# Side-chain swaps in a minibinder against the ribonuclease P protein

The target is the ribonuclease P protein component from Pseudomonadota.

Target sequence: MASYPRTCRLTRPSEFQYVFERGLHRRVQVQGLFARVRESSSSQARLGFALSKRSLKHAVDRNRVKRLTRESFRLHREQLPRLDMVIITQSEVAQLNNAAILQQLDILWEQLSRLYPALKTTPQAKLTV

Starting minibinder: SEEEEQEEENMRLIEEYIELINELLPEFYELKEKQEKGELTPEEILDVILIMIEIMMYIDNIWDLGYDTPELDEIDELAAMSMDEAMKLEAQQ

Here is the predicted structure of the unmutated complex.
Amino acid sequence: MASYPRTCRLTRPSEFQYVFERGLHRRVQVQGLFARVRESSSSQARLGFALSKRSLKHAVDRNRVKRLTRESFRLHREQLPRLDMVIITQSEVAQLNNAAILQQLDILWEQLSRLYPALKTTPQAKLTV
Amino acid sequence: SEEEEQEEENMRLIEEYIELINELLPEFYELKEKQEKGELTPEEILDVILIMIEIMMYIDNIWDLGYDTPELDEIDELAAMSMDEAMKLEAQQ
Repeated sequence: MASYPRTCRLTRPSEFQYVFERGLHRRVQVQGLFARVRESSSSQARLGFALSKRSLKHAVDRNRVKRLTRESFRLHREQLPRLDMVIITQSEVAQLNNAAILQQLDILWEQLSRLYPALKTTPQAKLTV
Repeated sequence: SEEEEQEEENMRLIEEYIELINELLPEFYELKEKQEKGELTPEEILDVILIMIEIMMYIDNIWDLGYDTPELDEIDELAAMSMDEAMKLEAQQ
């Protein structure tokens, strides 16, 4: 089962500053949300959020979007390019059910992989005792 | 009780996030005023985006802990509007 460790989470202001540095990031749009992305300074893909009541009035919807996004990221992170990603929601996302949100996230991951083929994480065989 | 200890810890965290927001408010209002006057430099457009995200992150953490006030709603709305406008300006550069 894929893990979601703290090292793949963007939670500090400096980590967001890194993503938003002028001229070094891209925006990738799907239905109801978009990501600001930049080549990660770490060896793995990392995920952060910028949500507000302006786009998602109800806490249950904000928590739903965060949970679904984290779950989808966790399942795909080993195949994702090594990007730092900030997810930003738009009000349309509240109208999407869980399956539709997961479908949009699948589209997002595919688009990122297409845009950044050279940054893909290489699977590694584990030799553990 | 364990429930009482958790509630006390939650209130402590809420107070810490509020203090962090309060530390940012002078810069938040200064940048917002420049934005309303159309006086932001390209570097300040990025500063707007980043400070508004930081404030929104602290507010979201407060909401996750179950605390919500009209003052937090007002600050969140202002930050989100300012960030959206700044991102549009950034895209025009």

All structures and binding outcomes here are computed predictions, not measurements.

## M57D and D76A

Checked in silico, M57D with D76A looks like a large downgrade from the starting design, which stays our reference. Binder M57 lies against target F16, while binder D76 touches target S52 and hydrogen-bonds to the K53 backbone. The mutant cannot be placed reliably. A charge beside an aromatic ring and a missing hydrogen bond could each be responsible.

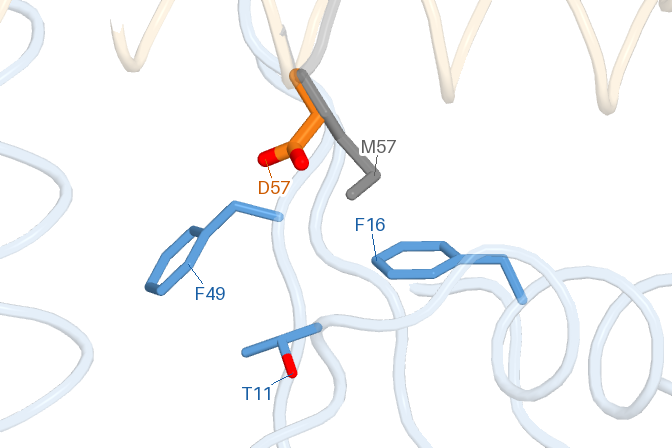
M57D laid onto the earlier pose, with the old side chain gray, the new one orange, and target T11, F16 and F49 blue. Throughout, dashed lines are the polar contacts of just the one model drawn; only those that persist from model to model count as bonds in the text.

## I53K and E77H

I53K with E77H is flagged in the prediction as probably far looser than the reference. Binder I53 sits among target F16, F20 and A50, and binder E77 pairs with target R54. No trustworthy pose emerges, perhaps because lysine suits that greasy patch poorly, or because histidine gives up the salt bridge.

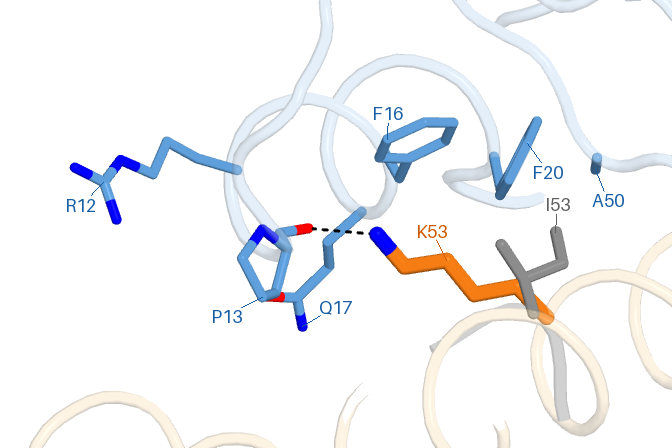
I53K near target F16, F20 and A50.

## M56I and D76S

With M56I and D76S in place, the modelled binder plausibly binds worse, so neither is kept. Binder M56 rests on target A50, close to where binder D76 holds target S52 and K53. Both replacements are shorter, but the mutant's placement is too uncertain to show what is lost.

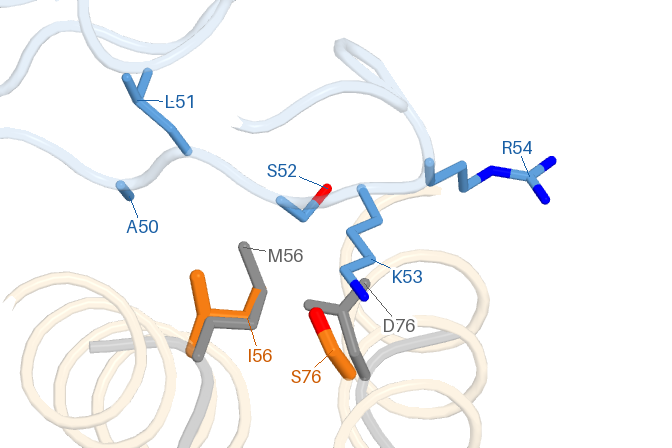
M56I and D76S along target A50 to R54.

## Y58R and M87L

On computation, Y58R with M87L looks like a wash, and the reference stands. Binder Y58 only grazes target P13, and arginine finds no lasting partner. Binder M87 nestles against target F20, F34 and I88, which leucine only brushes. Close packing there seems dispensable in this pose.

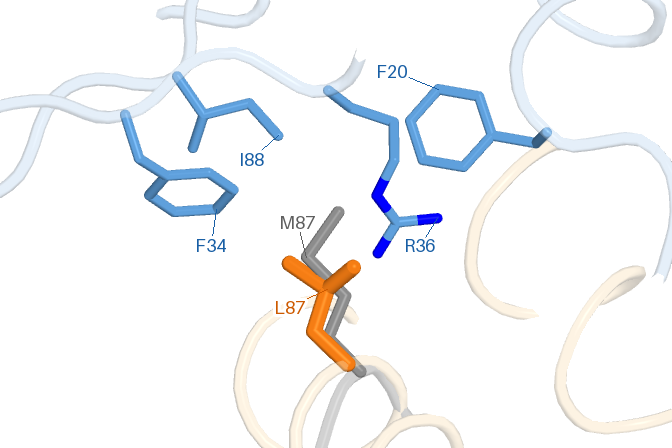
M87L beside target F20, F34, R36 and I88.

## D68E and D73W

The prediction marks D68E with D73W as probably much looser than the reference. Both binder aspartates form salt bridges to target K53, and D73 also lies along that lysine. Glutamate keeps the charge whereas tryptophan trades it for bulk, making D73W the likelier culprit, though the mutant has no dependable pose to inspect.

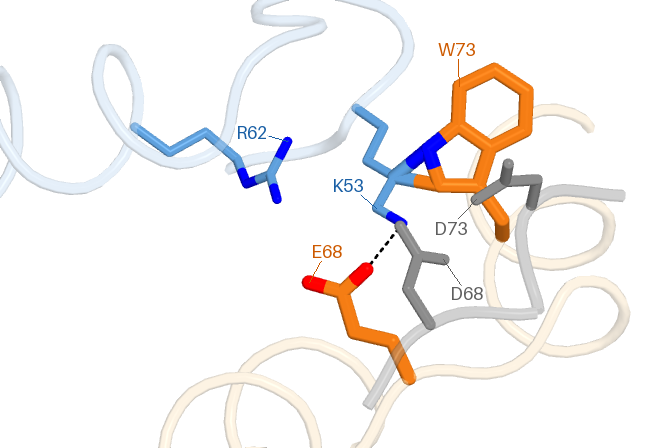
D73W and D68E with target K53 and R62.

## D68T

With D68T alone, the binder is predicted to bind far better, and this mutant becomes the reference. The binder's loop residue gives up its salt bridge to target K53, leaving a glancing contact, and the pose shifts. Binder L46 and I49 leave target F20, and binder L50 exchanges target Q17 for H25. Helix 1 now joins in, with binder Y17 on target F16 and binder L20 on target P13. The gain presumably comes from this reseating, since threonine itself contributes little contact.

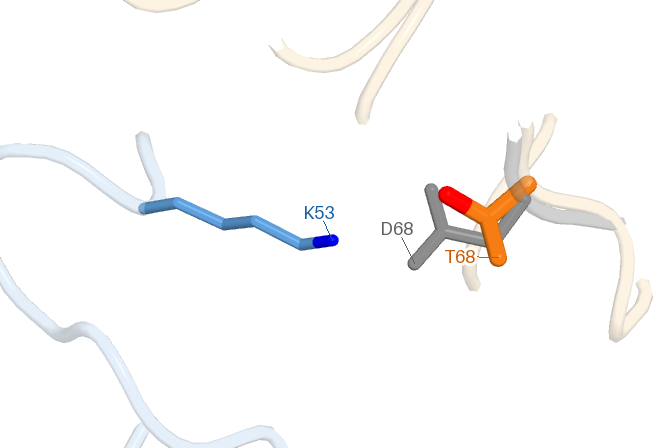
D68T beside target K53, with the old binder laid onto the new pose.

## D76Q

In silico, D76Q looks like a severe downgrade and is dropped. The binder's aspartate hydrogen-bonds to target S52 and the K53 backbone. Glutamine still touches S52 but bonds to the target's L51 backbone instead. Meanwhile binder D60 loses its own hydrogen bond and packing with target L51, and binder L50 comes off target F20. In this setting, the longer side chain may displace a useful neighbour.

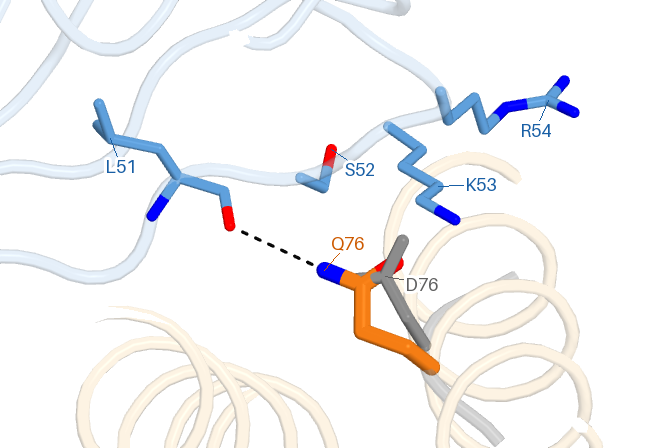
D76Q against target L51, S52, K53 and R54.

## I53E and M56I

I53E with M56I is computed as probably tighter than the reference, and both swaps carry forward. Since the pose shifted, binder I53 has lain on target F20, F34 and I88. Glutamate keeps that packing and adds a salt bridge to target R36, a sensible fit where a hydrophobic patch meets a basic rim.

Binder I56 settles on target A50 and S52, which methionine only skimmed, although binder W63 leaves S52. Either swap could supply the gain. M56I also appeared in an earlier losing pair, so its partner or the pose seems to matter.

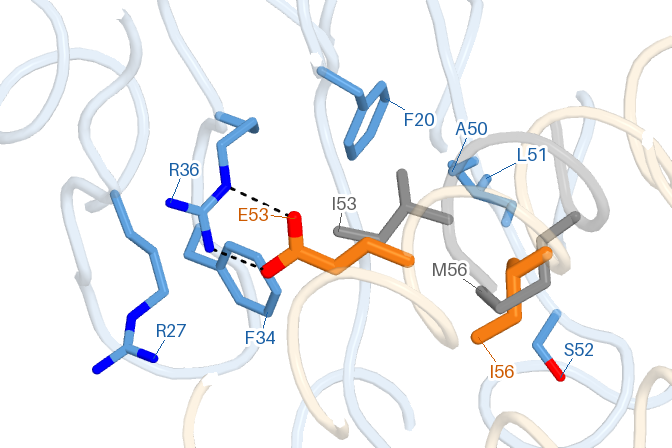
I53E and M56I with target F20, F34, R36, A50 and S52.

## E53F and M81W

Carrying E53F and M81W, the modelled binder plausibly binds worse, and the reference holds. Binder F53 spreads onto target A50 and V86 but can only lean against R36, without a salt bridge. Binder W81 covers target R54 as methionine did. Among other adjustments, binder D76 loses its hydrogen bond to target S52. The extra hydrophobic contact apparently fails to repay the polar losses.

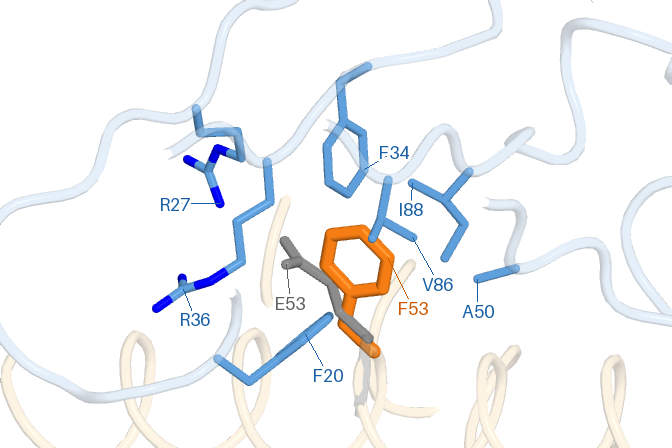
E53F among target F20, F34, R36, A50, V86 and I88.

## Y17I and L50A

Checked computationally, Y17I with L50A looks like an upgrade and becomes the reference. Binder Y17 had a hydrogen bond to the target's T11 backbone and lay on P13 and F16, which isoleucine scarcely reaches. Alanine at binder position 50 likewise withdraws from target F20, H25 and R36.

The gains lie elsewhere: binder E27 pairs with target R22, binder I56 reaches target L51, and binder Y58 meets target F16, though binder D60 leaves target A50. Smaller side chains may let the helices settle more favorably.

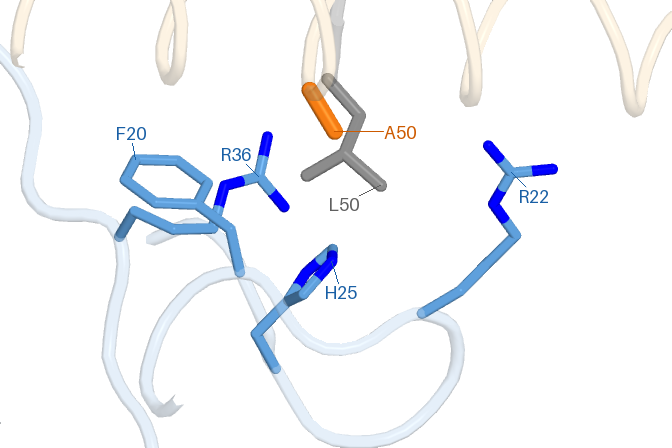
L50A facing target F20, R22, H25 and R36.

## D47W and D76H

D47W with D76H is flagged by the modelling as probably far looser than the reference. Binder D47 only brushes target R22, whereas binder D76 hydrogen-bonds to target S52 and K53. Both swaps replace an acid with a ring near basic residues, a possible cost, but no convincing pose is available to test that idea.

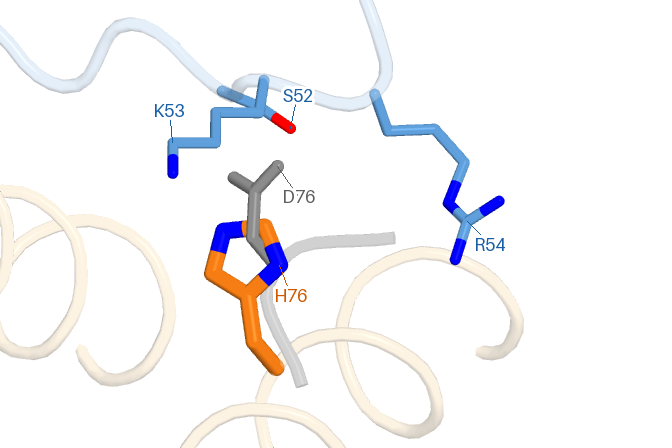
D76H beside target S52, K53 and R54.

## I56L and E77D

With I56L and E77D in place, the binder is expected to bind worse, so both are set aside. Binder I56 spans target A50, L51 and S52, while leucine retains only S52. Binder D77 still pairs with target R54 but no longer lies along it, and binder D84 loses its bridge to that arginine. New contacts, including binder M57 on target L10, evidently do not compensate. Branching and reach seem to matter even in conservative swaps.

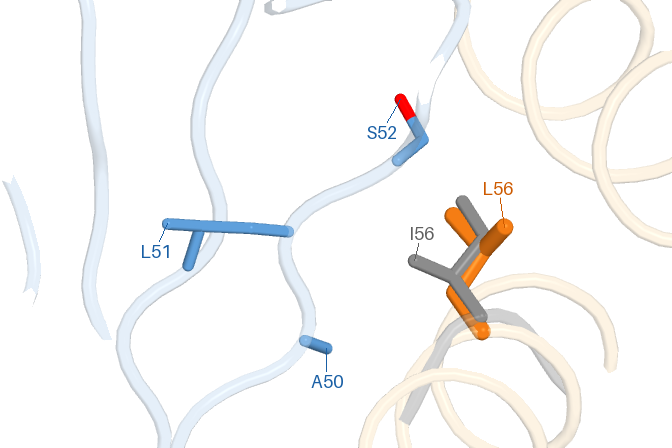
I56L against target A50, L51 and S52.

## D73W and D76L

In the calculation, D73W with D76L looks like a major downgrade. Both binder aspartates hold target K53, D73 by its charged side chain and D76 by its backbone. Neither replacement can reproduce those polar interactions, which may be why the mutant finds no reliable placement.

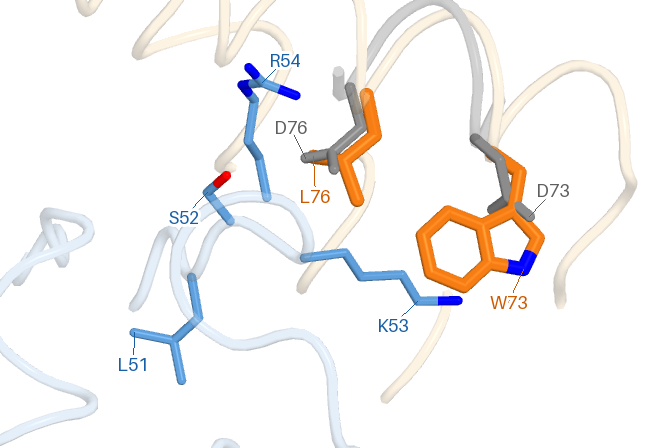
D76L and D73W along target L51 to R54.

## D76S

D76S alone is predicted to be probably indistinguishable from the reference and is not adopted. Serine loses the hydrogen bonds to target S52 and K53, keeping just a faint touch on S52. Binder W63 also stops packing against target R62, and binder D73 against target K53. The contacts do not explain this tolerance, but the D76 hydrogen bonds appear dispensable here.

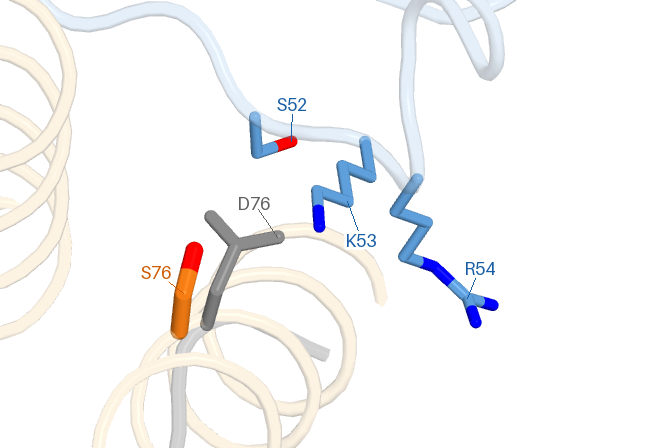
D76S near target S52, K53 and R54.

## L20Y and E90S

With L20Y and E90S, the modelled binder plausibly binds about the same, leaving the reference unchanged. Binder Y20 keeps leucine's contacts with target P13 and Q17 and adds S14, while binder S90 abandons the salt bridge to target R27. Among other shifts, binder E16 pairs with target R12. Gains and losses may simply cancel.

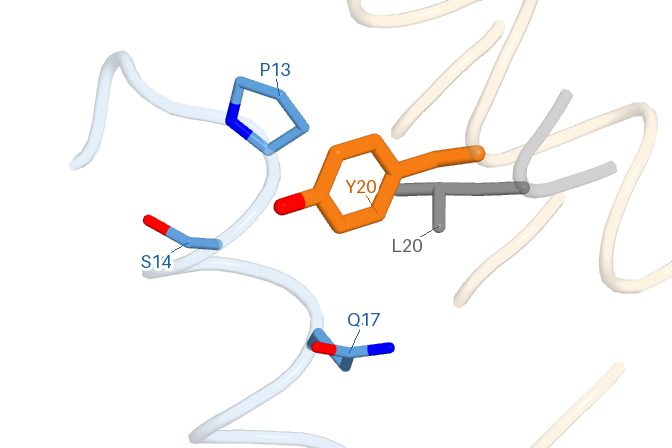
L20Y over target P13, S14 and Q17.

## L13Y and E27F

Checked in silico, L13Y with E27F looks like a downgrade. Binder Y13 stays on target P13 and adds packing and a backbone hydrogen bond at target T11. Binder F27, however, forfeits the salt bridge to target R22 and finds nothing steady in return. That loss may outweigh the tyrosine's additions, though the swaps are not tested separately.

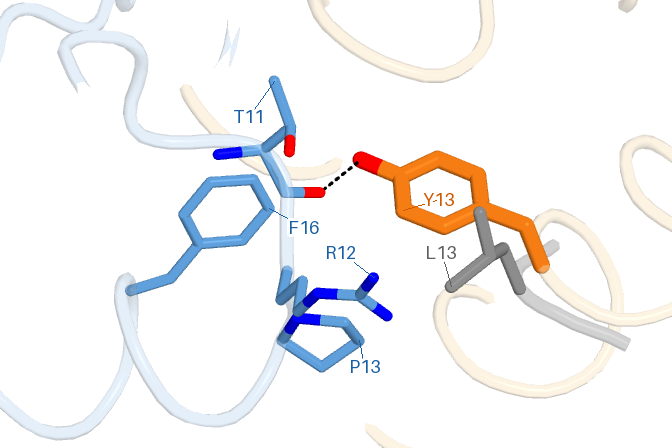
L13Y beside target T11, R12, P13 and F16.

## D76Q and S82V

D76Q with S82V is computed as probably indistinguishable from the reference, which stays. Binder Q76 loses the hydrogen bond to target S52 but bonds to the backbones of both L51 and K53, and binder N61 gains a bond to the target's F49 backbone. Binder position 82 has no lasting target contact either way. D76Q was very costly earlier. Keeping the K53 bond and binder D60's hold on target L51 may account for the difference, whether through S82V or the intervening swaps.

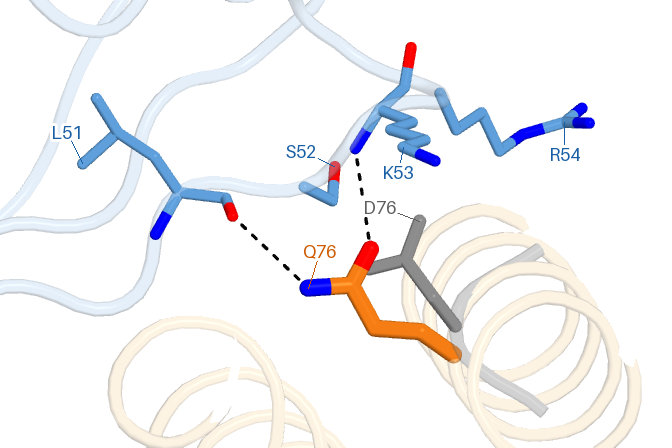
D76Q with target L51, S52, K53 and R54.

## The resulting design and the target's preferences

The best design carries Y17I, L50A, I53E, M56I and D68T. It is predicted to bind far better than the start, with a confidently modelled interface.

Final sequence: SEEEEQEEENMRLIEEIIELINELLPEFYELKEKQEKGELTPEEILDVIAIMEEIIMYIDNIWDLGYTTPELDEIDELAAMSMDEAMKLEAQQ

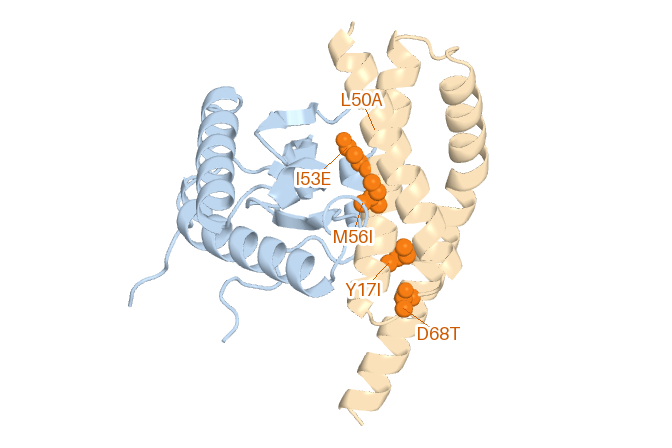
The whole final complex, with the target pale blue, the binder pale orange, and side chains that differ from the start as orange spheres.

The predictions favor a hydrophobic centre ringed by acids. Binder M57 and Y58 cover target F16, with M57 also on F20, while binder M83 and M87 meet target I88 and F34. Judging from paired swaps, binder position 53 suits a glutamate that both packs and reaches target R36, and binder position 56 suits isoleucine against target A50 to S52. Binder leucines 13 and 20 cover target P13.

Around the rim, binder E27 pairs with target R22, binder D60 and D64 with target K66, binder D73 with target K53, and binder E77 and D84 with target R54. Aspartate is the dependable choice at binder position 76, where serine and glutamine are tolerated only in some settings.

Mutants that put aspartate at binder position 57, lysine or phenylalanine at 53, or bulky rings or leucine in place of the acids at 27, 73 or 76 all fare worse, each alongside a second swap. Yet not every contact is worth keeping: the predictions favor threonine over a salt-bridging aspartate at binder position 68, and smaller side chains at 17 and 50 together, apparently because the rest of the binder then sits better.